Target, a DNA-directed RNA polymerase sigma-70 factor from Verrucomicrobiota: MSDSDRTTAFLELLTAHDRSLSLYVHSLVPRDAAAEDILQQTKMLLWKHFDDFQLGTNFLAWARKTAFHQILTHRRHKKREHLPLDEVSLEALGAAVSELAGDVSAKQEALRFCVAKLPKEHKQLVQLRYYEDLEIEQVADRVKRTVGAVYRALSRVRMTLLECVERREMAEGAA

Starting binder: MRRRRSRRFREAIREAADALDRFPDPRVIALIAVLYGIEDEESLAEFVRRVALMVLERRRRRRRRR

This is the structural model for those sequences.
């Protein structure tokens, strides 16, 4: 691959993912100036190591991993500018941000399907809590159950929905 | 719309923090975001940040004297 072709490929990939990479860094680094410094250093490292990146694989995942290492490096020197997390908790948060940046439309479609499959009582809880935006106390009053019972039922419903959504995403095998 | 979204956004954060305390799986955060209609990347990033801050503040209070 020529230098011109390699430069073009890098710029296309970086431009396609720039916003998502920026949001990843800013979600983990609350001080804007620090986040921008880390983002710039990350972009320089991505270019420096682009020859090691295998085209056709997940560029954003590679970029986020590179950014995470830069976050840790910066944190060692400027700890007060960062979230007060240990490294394990920070890594878990980074994984959560990556999960959320996935295909939101596909998750919404899968969720709608999974809610439709819930038993009537559970479907009512989802409707009241999430679509009608009632507080737990109001939901409990509406369905004539204790706040504690509603809270536990919603927790079970969320786990059921999570499992259902994941099964659908796996069955589609696409993404 | 903005007034209602601010309250709804704070409720989503509280619910996600509660869920993480019981089951520390980042996938539940994503599920709660979708349930509450938090769909754009900027709102998602802020949501995750706020959830993390709340969980950490709770853990710090427990370690100190709770």
């Amino acid at each position: 691959m020529s230098d011109s072709d390699r430069t073009t490929a890098f710029l296309e990939l970086l431009t396609a993912h720039d916003r998502s990479l920026s949001l990843y860094v800013h979600s983990l680094v609350p001080r804007d100036a620090a986040a921008e410094d880390i983002l710039q250093q990350t972009k320089m490292l991505l270019w420096k190591h682009f020859d090691d990146f295998q085209l056709g694989t997940n560029f954003l995942a590679w970029a986020r991993k590179t950014a995470f290492h830069q976050i840790l490096t910066h944190r060692r020197h400027k700890k007060r500018e960062h979230l007060p997390l240990d490294e394990v908790s920070l890594e878990a948060l980074g994984a959560a941000v990556s999960e959320l940046a996935g295909d939101v439309s596909a998750k919404q479609e899968a969720l709608r399907f999974c809610v439709a499959k819930l038993p009537k009582e559970h479907k009512q809880l989802v409707q009241l809590r999430y679509y009608e935006d009632l507080e737990i106390e109001q939901v409990a009053d509406r369905v004539k159950r204790t706040v504690g019972a509603v809270y536990r039922a919603l927790s079970r419903v969320r786990m059921t929905l999570l499992e259902c959504v994941e099964r659908r995403e796996m069955a589609e095998g696409a993404a | 719309m903005r007034r209602r979204r601010s309250r709804r956004f704070r409720e989503a954060i509280r619910e996600a923090a509660d869920a993480l305390d019981r089951f520390p799986d980042p996938r539940v955060i994503a599920l709660i975001a979708v349930l509450y209609g938090i769909e754009d990347e900027e709102s998602l990033a802020e949501f995750v940040r706020r959830v993390a801050l709340m969980v950490l503040e709770r853990r710090r209070r427990r370690r100190r004297r709770r």

The site was largely helical. It included a nonpolar stretch of the target around L93, A96 and L100, a surface formed by L111, Y130, R158 and L162, and a patch around S20 and L23, with the acidic loop residues D133 and E135 at one edge. The binder met it with three helices. All structures and effects reported here were computed, with a prediction of the complex used to rate each interface, and none was measured. Each round made substitutions in the reference, the best binder up to that point.

The first round changed L to K at position 31 and R to M at position 59. The variant ranked far worse and could not be placed reliably on the target. In helix 2, the binder's L31 had rested against the target's R158, L161 and L162, whereas R59 in helix 3 had no consistent partner. A positive charge among leucines and beside an arginine was the likelier cause.

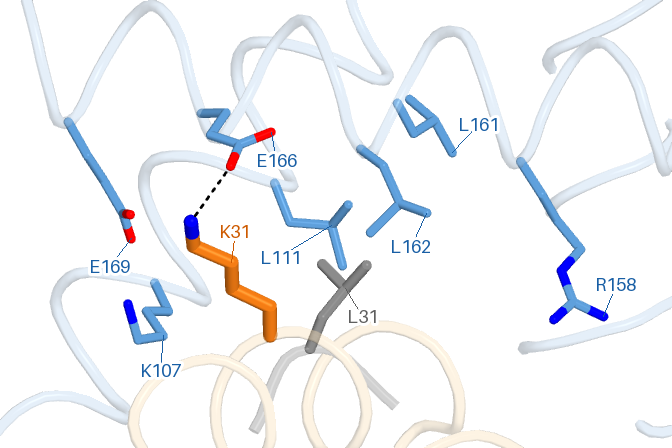
L to K at binder position 31 near target R158, L161 and L162, with the old side chain gray, the new one orange and target residues blue. Only one of the repeated predictions is pictured each time, with dashes for its possible hydrogen bonds; some don't hold up in repeat predictions, and the text doesn't count them.

Round 2 combined E to D at position 15, E to R at position 39 and A to K at position 45, and the modelled interface deteriorated sharply. From helix 1, the binder's E15 had formed salt bridges with target R129 and R158 and a hydrogen bond with Y130. Aspartate, one methylene shorter, reached only R158. In the binder's loop, R39 gave up a hydrogen bond to target Q108 and lay against V104, while K45 in helix 3 kept its contact with target L23 and added H26. The loss of polar partners offered a plausible explanation.

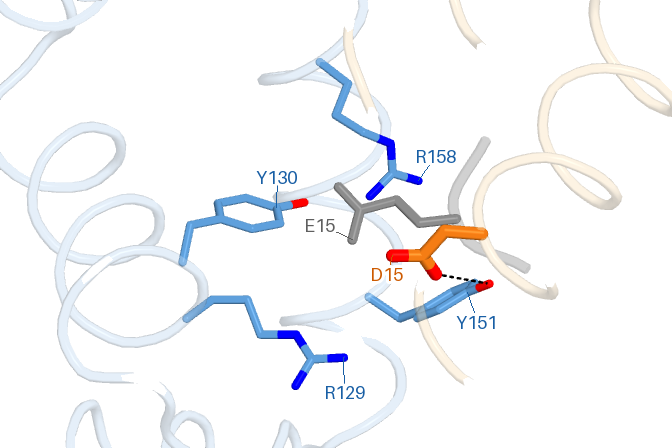
E to D at binder position 15, with target R129, Y130 and R158.

Next came R to V at position 7, F to L at position 23 and I to D at position 29. These were predicted to impair binding severely, and no dependable pose emerged. The binder's R7 had paired with target D133, its loop residue F23 had touched target M159, and its I29 had covered target A96. Valine could not form a salt bridge, and aspartate probably suited the nonpolar surface poorly, but the effects could not be separated.

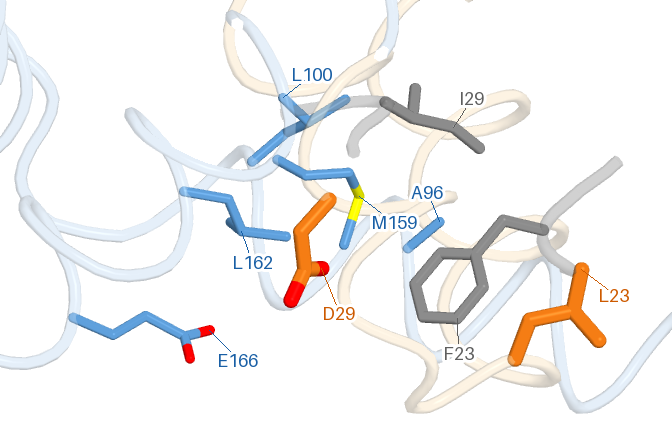
I to D at binder position 29 and F to L at position 23, overlaid on the reference pose near target A96, L100 and M159.

With R to Y at position 4 and R to K at position 7, round 4 ranked about level with the reference, which was retained. Neither residue at position 4 engaged the target consistently. The binder's K7 exchanged the salt bridge to target D133 for one to E135, suggesting that this acidic edge could accommodate either basic side chain.

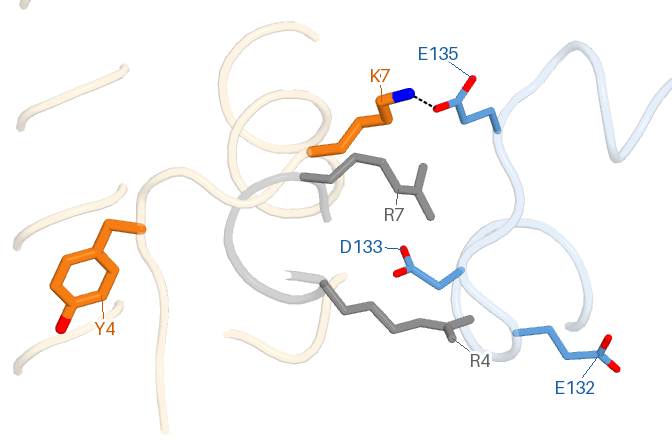
R to K at binder position 7 and R to Y at position 4, beside target E132, D133 and E135.

Round 5 introduced E to Q at position 11, A to Y at position 30 and L to V at position 56. The design ranked worse. Neutral glutamine in helix 1 still touched target R129 but lost the salt bridge. Tyrosine in helix 2 extended the alanine's contact with target L100 to K107 and L162, while the shorter valine in helix 3 kept target P84 and lost L85. Whatever the larger ring contributed, it did not rescue the combination.

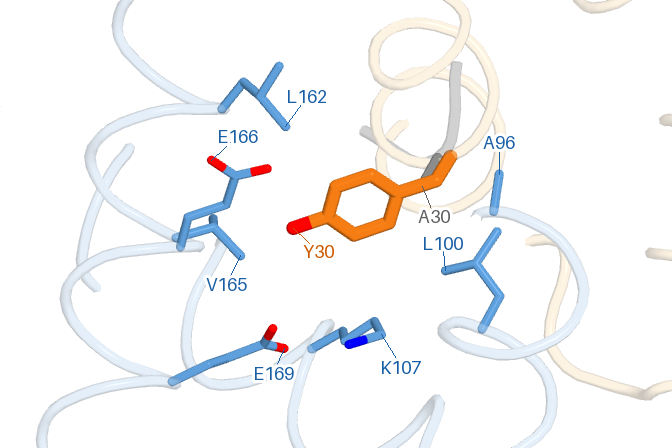
A to Y at binder position 30, with target L100, K107 and L162.

Changing L to D at position 35, E to V at position 39 and E to Q at position 41 made the modelled interface deteriorate greatly in round 6. The binder's placement became uncertain. Its L35, in helix 2, had packed against target L111 and Y130, where a carboxylate would be costly to strip of water. Valine also could not reproduce the hydrogen bond from binder E39 to target Q108. Glutamine was a milder replacement for E41, which had bonded to target S20.

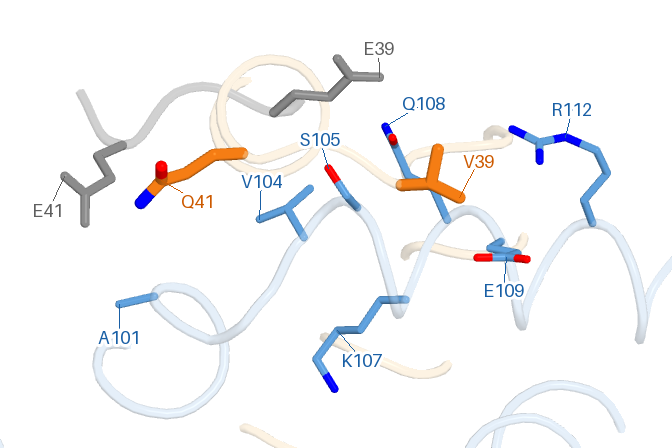
E to Q at binder position 41 and E to V at position 39, overlaid on the reference pose with target V104, K107 and Q108.

Round 7 paired R to Q at position 4 with L to K at position 35. It ranked far worse, again without a trustworthy pose. Position 4 had lacked a stable partner, so suspicion fell on the lysine. Charges of both signs had now fared badly at position 35, consistent with a need for a nonpolar side chain against target L111 and Y130.

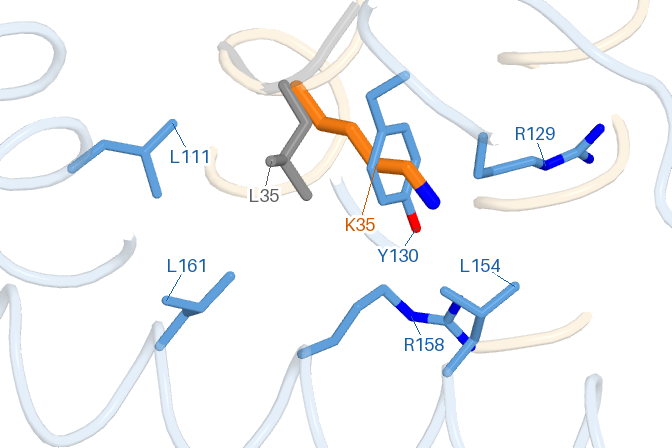
L to K at binder position 35, overlaid on the reference pose among target L111, Y130 and R158.

The substitutions of round 8 were E to D at position 15, L to A at position 31 and F to L at position 47. A large impairment of binding was predicted, and the model settled on no clear arrangement. Aspartate had already shown a shorter reach at position 15, and alanine removed most of the side chain that had met target R158, L161 and L162. The binder's F47, in helix 3, had no regular target contact, so any effect there was probably indirect.

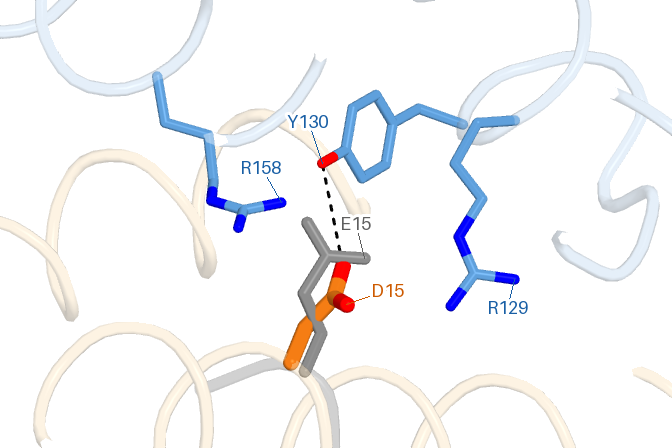
E to D at binder position 15, shown with target R129, Y130 and R158.

In round 9, R to I at position 4 and F to H at position 23 left the ranking essentially unchanged, and the reference stayed. Position 4 remained unengaged. Histidine lost the phenylalanine's contact with target M159, and binder R22 lost its hydrogen bond to target Y151. Both interactions therefore appeared dispensable.

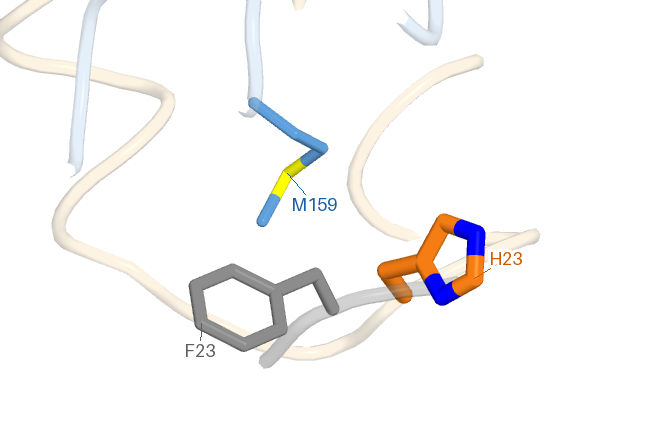
F to H at binder position 23, next to target M159.

Round 10 tested R to L at position 4 with Y to D at position 36. The modelled interface held roughly steady, and neither was kept. Leucine found no lasting partner. At the end of helix 2, aspartate still touched target Y130 but lost the tyrosine's hydrogen bond to R129. The binder shifted, losing the salt bridge from its E15 to target R129 while bringing its L20 and I29 against target L100, so new packing may have offset the polar losses.

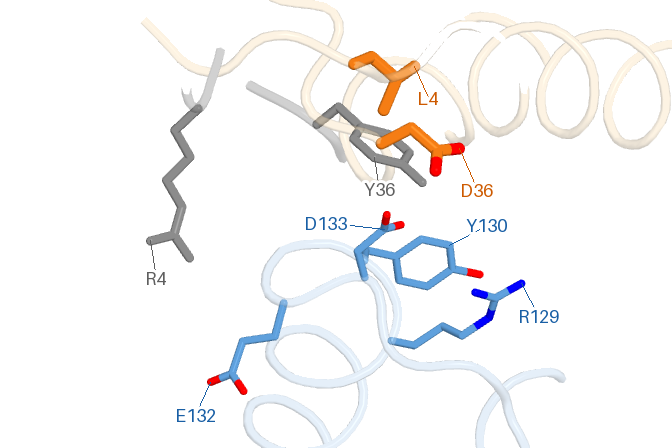
Y to D at binder position 36 and R to L at position 4, with target R129, Y130 and D133.

Round 11 brought L to F at position 20 and L to Q at position 44. The modelled interface improved, and this design became the reference. In helix 1, the leucine had made no sustained target contact, but phenylalanine reached target S89, A92 and L93. Glutamine in helix 3 preserved the contact with target L100. The ring's coverage of a mostly nonpolar patch was the more visible explanation, although neither substitution was tested alone.

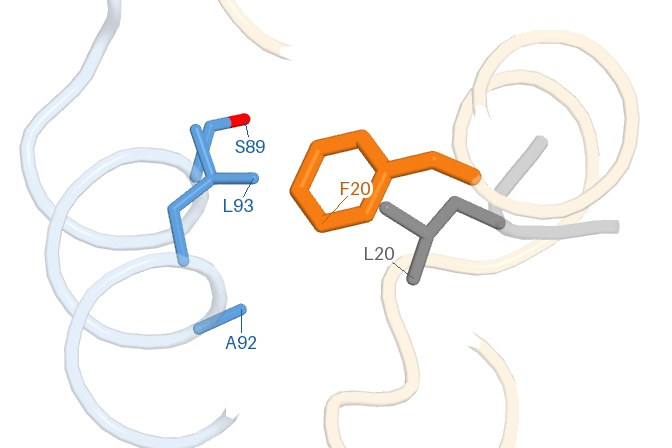
L to F at binder position 20, with target S89, A92 and L93.

Against this reference, G to T at position 37 and A to I at position 45 ranked far worse in round 12, and the complex could not be modelled with confidence. The binder's G37, in the loop after helix 2, had only grazed target Q108, and its A45 had sat against target L23. Both replacements were larger and branched near the backbone. Threonine may have strained a turn suited to glycine, and isoleucine may have crowded a close approach.

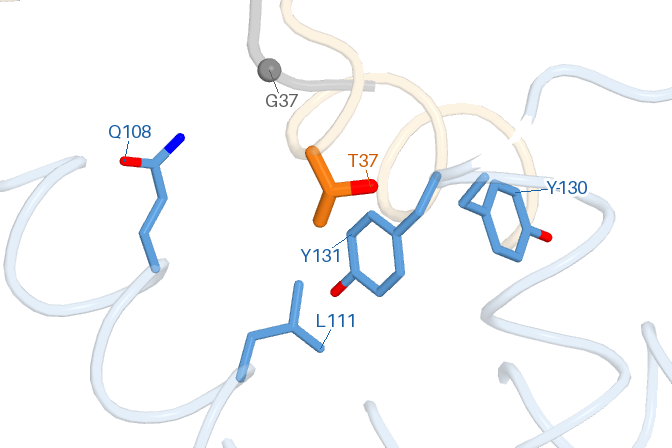
G to T at binder position 37, overlaid on the reference pose near target Q108, L111 and Y130.

Round 13 changed R to E at position 8, E to A at position 42 and R to F at position 49, which together were predicted to impair binding. The binder's R8 had formed a salt bridge with target D133 and a hydrogen bond to the backbone of Y130. Glutamate lost both and set like charges side by side. Alanine gave up a salt bridge to target R19. Phenylalanine left target S27 for F68, L72 and R75, but this packing apparently failed to repay the lost charge pairs.

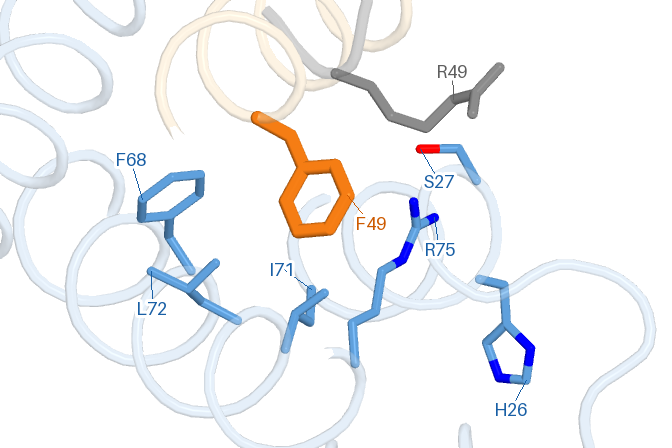
R to F at binder position 49, with target S27, F68, L72 and R75.

After D to F at position 18 and E to W at position 39, the modelled interface deteriorated in round 14. Phenylalanine in helix 1 lost the aspartate's contact with target Y151, and tryptophan lay against target Q108 without the glutamate's hydrogen bond. The pose also moved, carrying binder F20 from target S89, A92 and L93 to E99 and L100. The added aromatic bulk seemed to displace the binder more than anchor it.

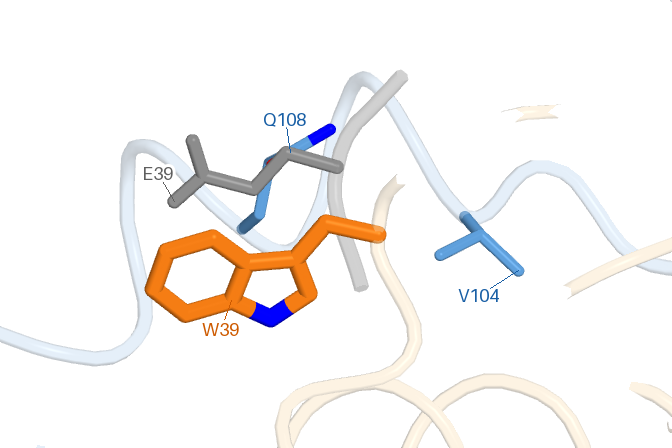
E to W at binder position 39, beside target V104 and Q108.

Round 15 combined V to L at position 34, Y to F at position 36 and L to E at position 56. It ranked better, and all three were carried into a new reference. In helix 2, leucine kept target K107 and Q108, lost L111, and made a backbone hydrogen bond to Q108. Phenylalanine stayed against target Y130 without the hydrogen bond to R129, which again looked expendable. Glutamate retained target P84 and L85 but not L83. Elsewhere, binder R14 gained a salt bridge with target E137. These mixed changes did not single out a cause.

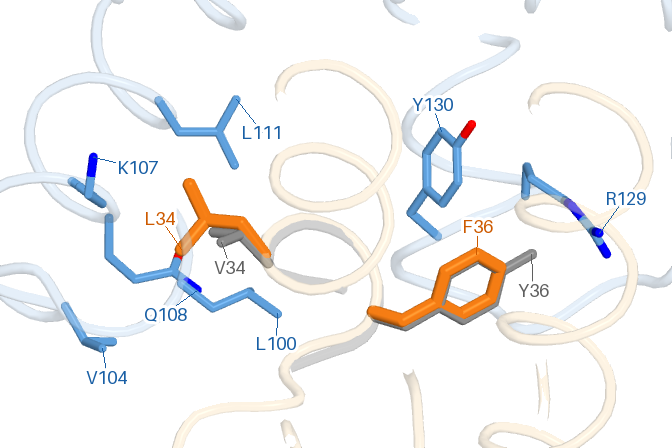
V to L at binder position 34 and Y to F at position 36, with target K107, Q108, R129 and Y130.

In round 16, A to R at position 30, L to V at position 31 and L to V at position 34 gave a design that ranked worse. Arginine gained a salt bridge with target E166 and kept L100, though it lost E99. The smaller V31 still met target R158 and L162, and V34 exchanged side-chain packing on target Q108 for L111. Meanwhile helix 1 lost contacts with target E137 and Y151. The local contacts explained little, though altered bulk in helix 2 may have changed how the binder sat.

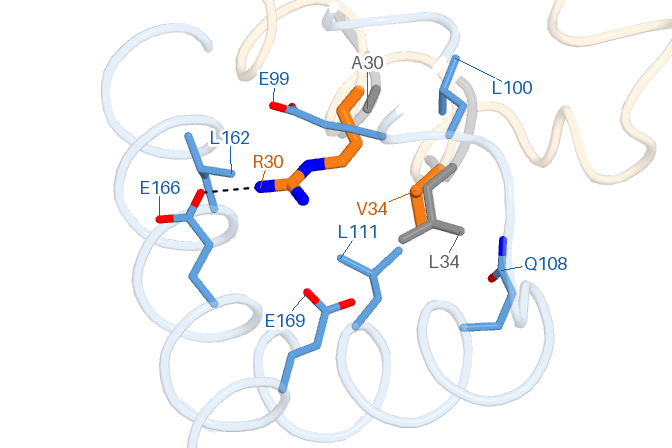
A to R at binder position 30 and L to V at position 34, with target L100, Q108, L111 and E166.

Round 17 made the substitutions P to N at position 26 and L to F at position 35. The modelled interface deteriorated markedly. At the start of helix 2, proline had rested on target A92, A95 and A96, whereas the polar asparagine held no partner. The pose shifted, and phenylalanine merely brushed target R75, having left L111 and Y130. Salt bridges from helix 1 to target R129 and E137 disappeared too. Position 35 may have required leucine's shape as well as its nonpolar character.

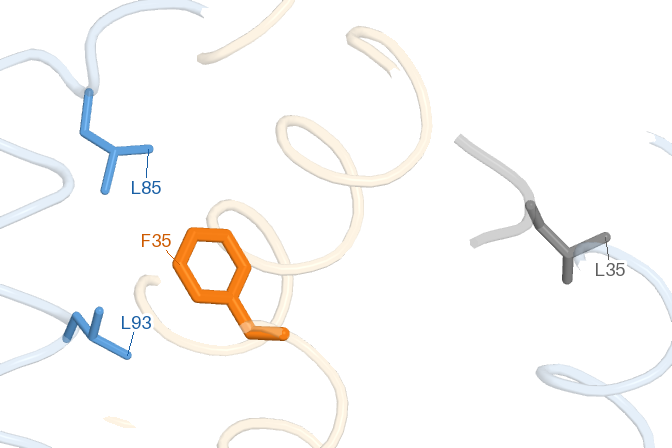
L to F at binder position 35, with the earlier binder overlaid on the new pose near target L85 and L93.

Round 18 introduced E to R at position 11, L to A at position 31 and E to D at position 41, and was predicted to impair binding greatly. Arginine replaced the salt bridge to target R129 with bridges to D133 and E135, a seemingly good match. However, alanine kept only target L162, losing R158, and the shorter aspartate lost the hydrogen bond to target S20. Helix 1 also lost contacts with target E137 and Y151. New charge pairs at the edge apparently could not compensate.

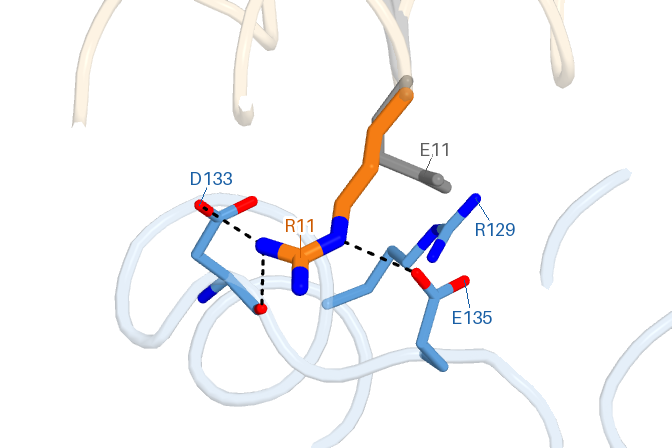
E to R at binder position 11, with target R129, D133 and E135.

The best design overall was that of round 15. It carried F20, Q44, L34, F36 and E56, ranked far better than the start, and had a confidently predicted interface.

Final binder: MRRRRSRRFREAIREAADAFDRFPDPRVIALIALLFGIEDEESQAEFVRRVALMVEERRRRRRRRR

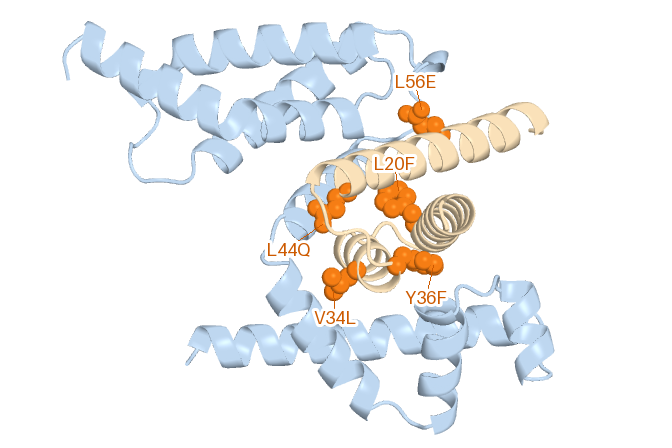
The final complex, with the target pale blue, the binder pale orange and side chains differing from the start as orange spheres.

For this target, the predictions favored a nonpolar, closely fitted helix 2: binder L31 against target R158 and L162, binder L35 against target L111 and Y130, and binder P26 over the target's alanines. The improved designs added an aromatic ring at position 20 beside target A92 and L93, and the best had leucine at 34 and phenylalanine at 36. Around this core, the favored pattern was glutamate at 15 for target R129 and R158, glutamates at 39 and 41 for target Q108 and S20, and arginine at 8 for target D133. Positions 4, 23 and 36 were more forgiving.

The predictions disfavored charge at 29, 31 or 35, a smaller residue at 31, shortened acids at 15 or 41, and added bulk at 30, 37 or 45. Because substitutions always came in groups, these preferences remained inferences, best supported at positions 31 and 35, where varied replacements all appeared in designs that ranked worse.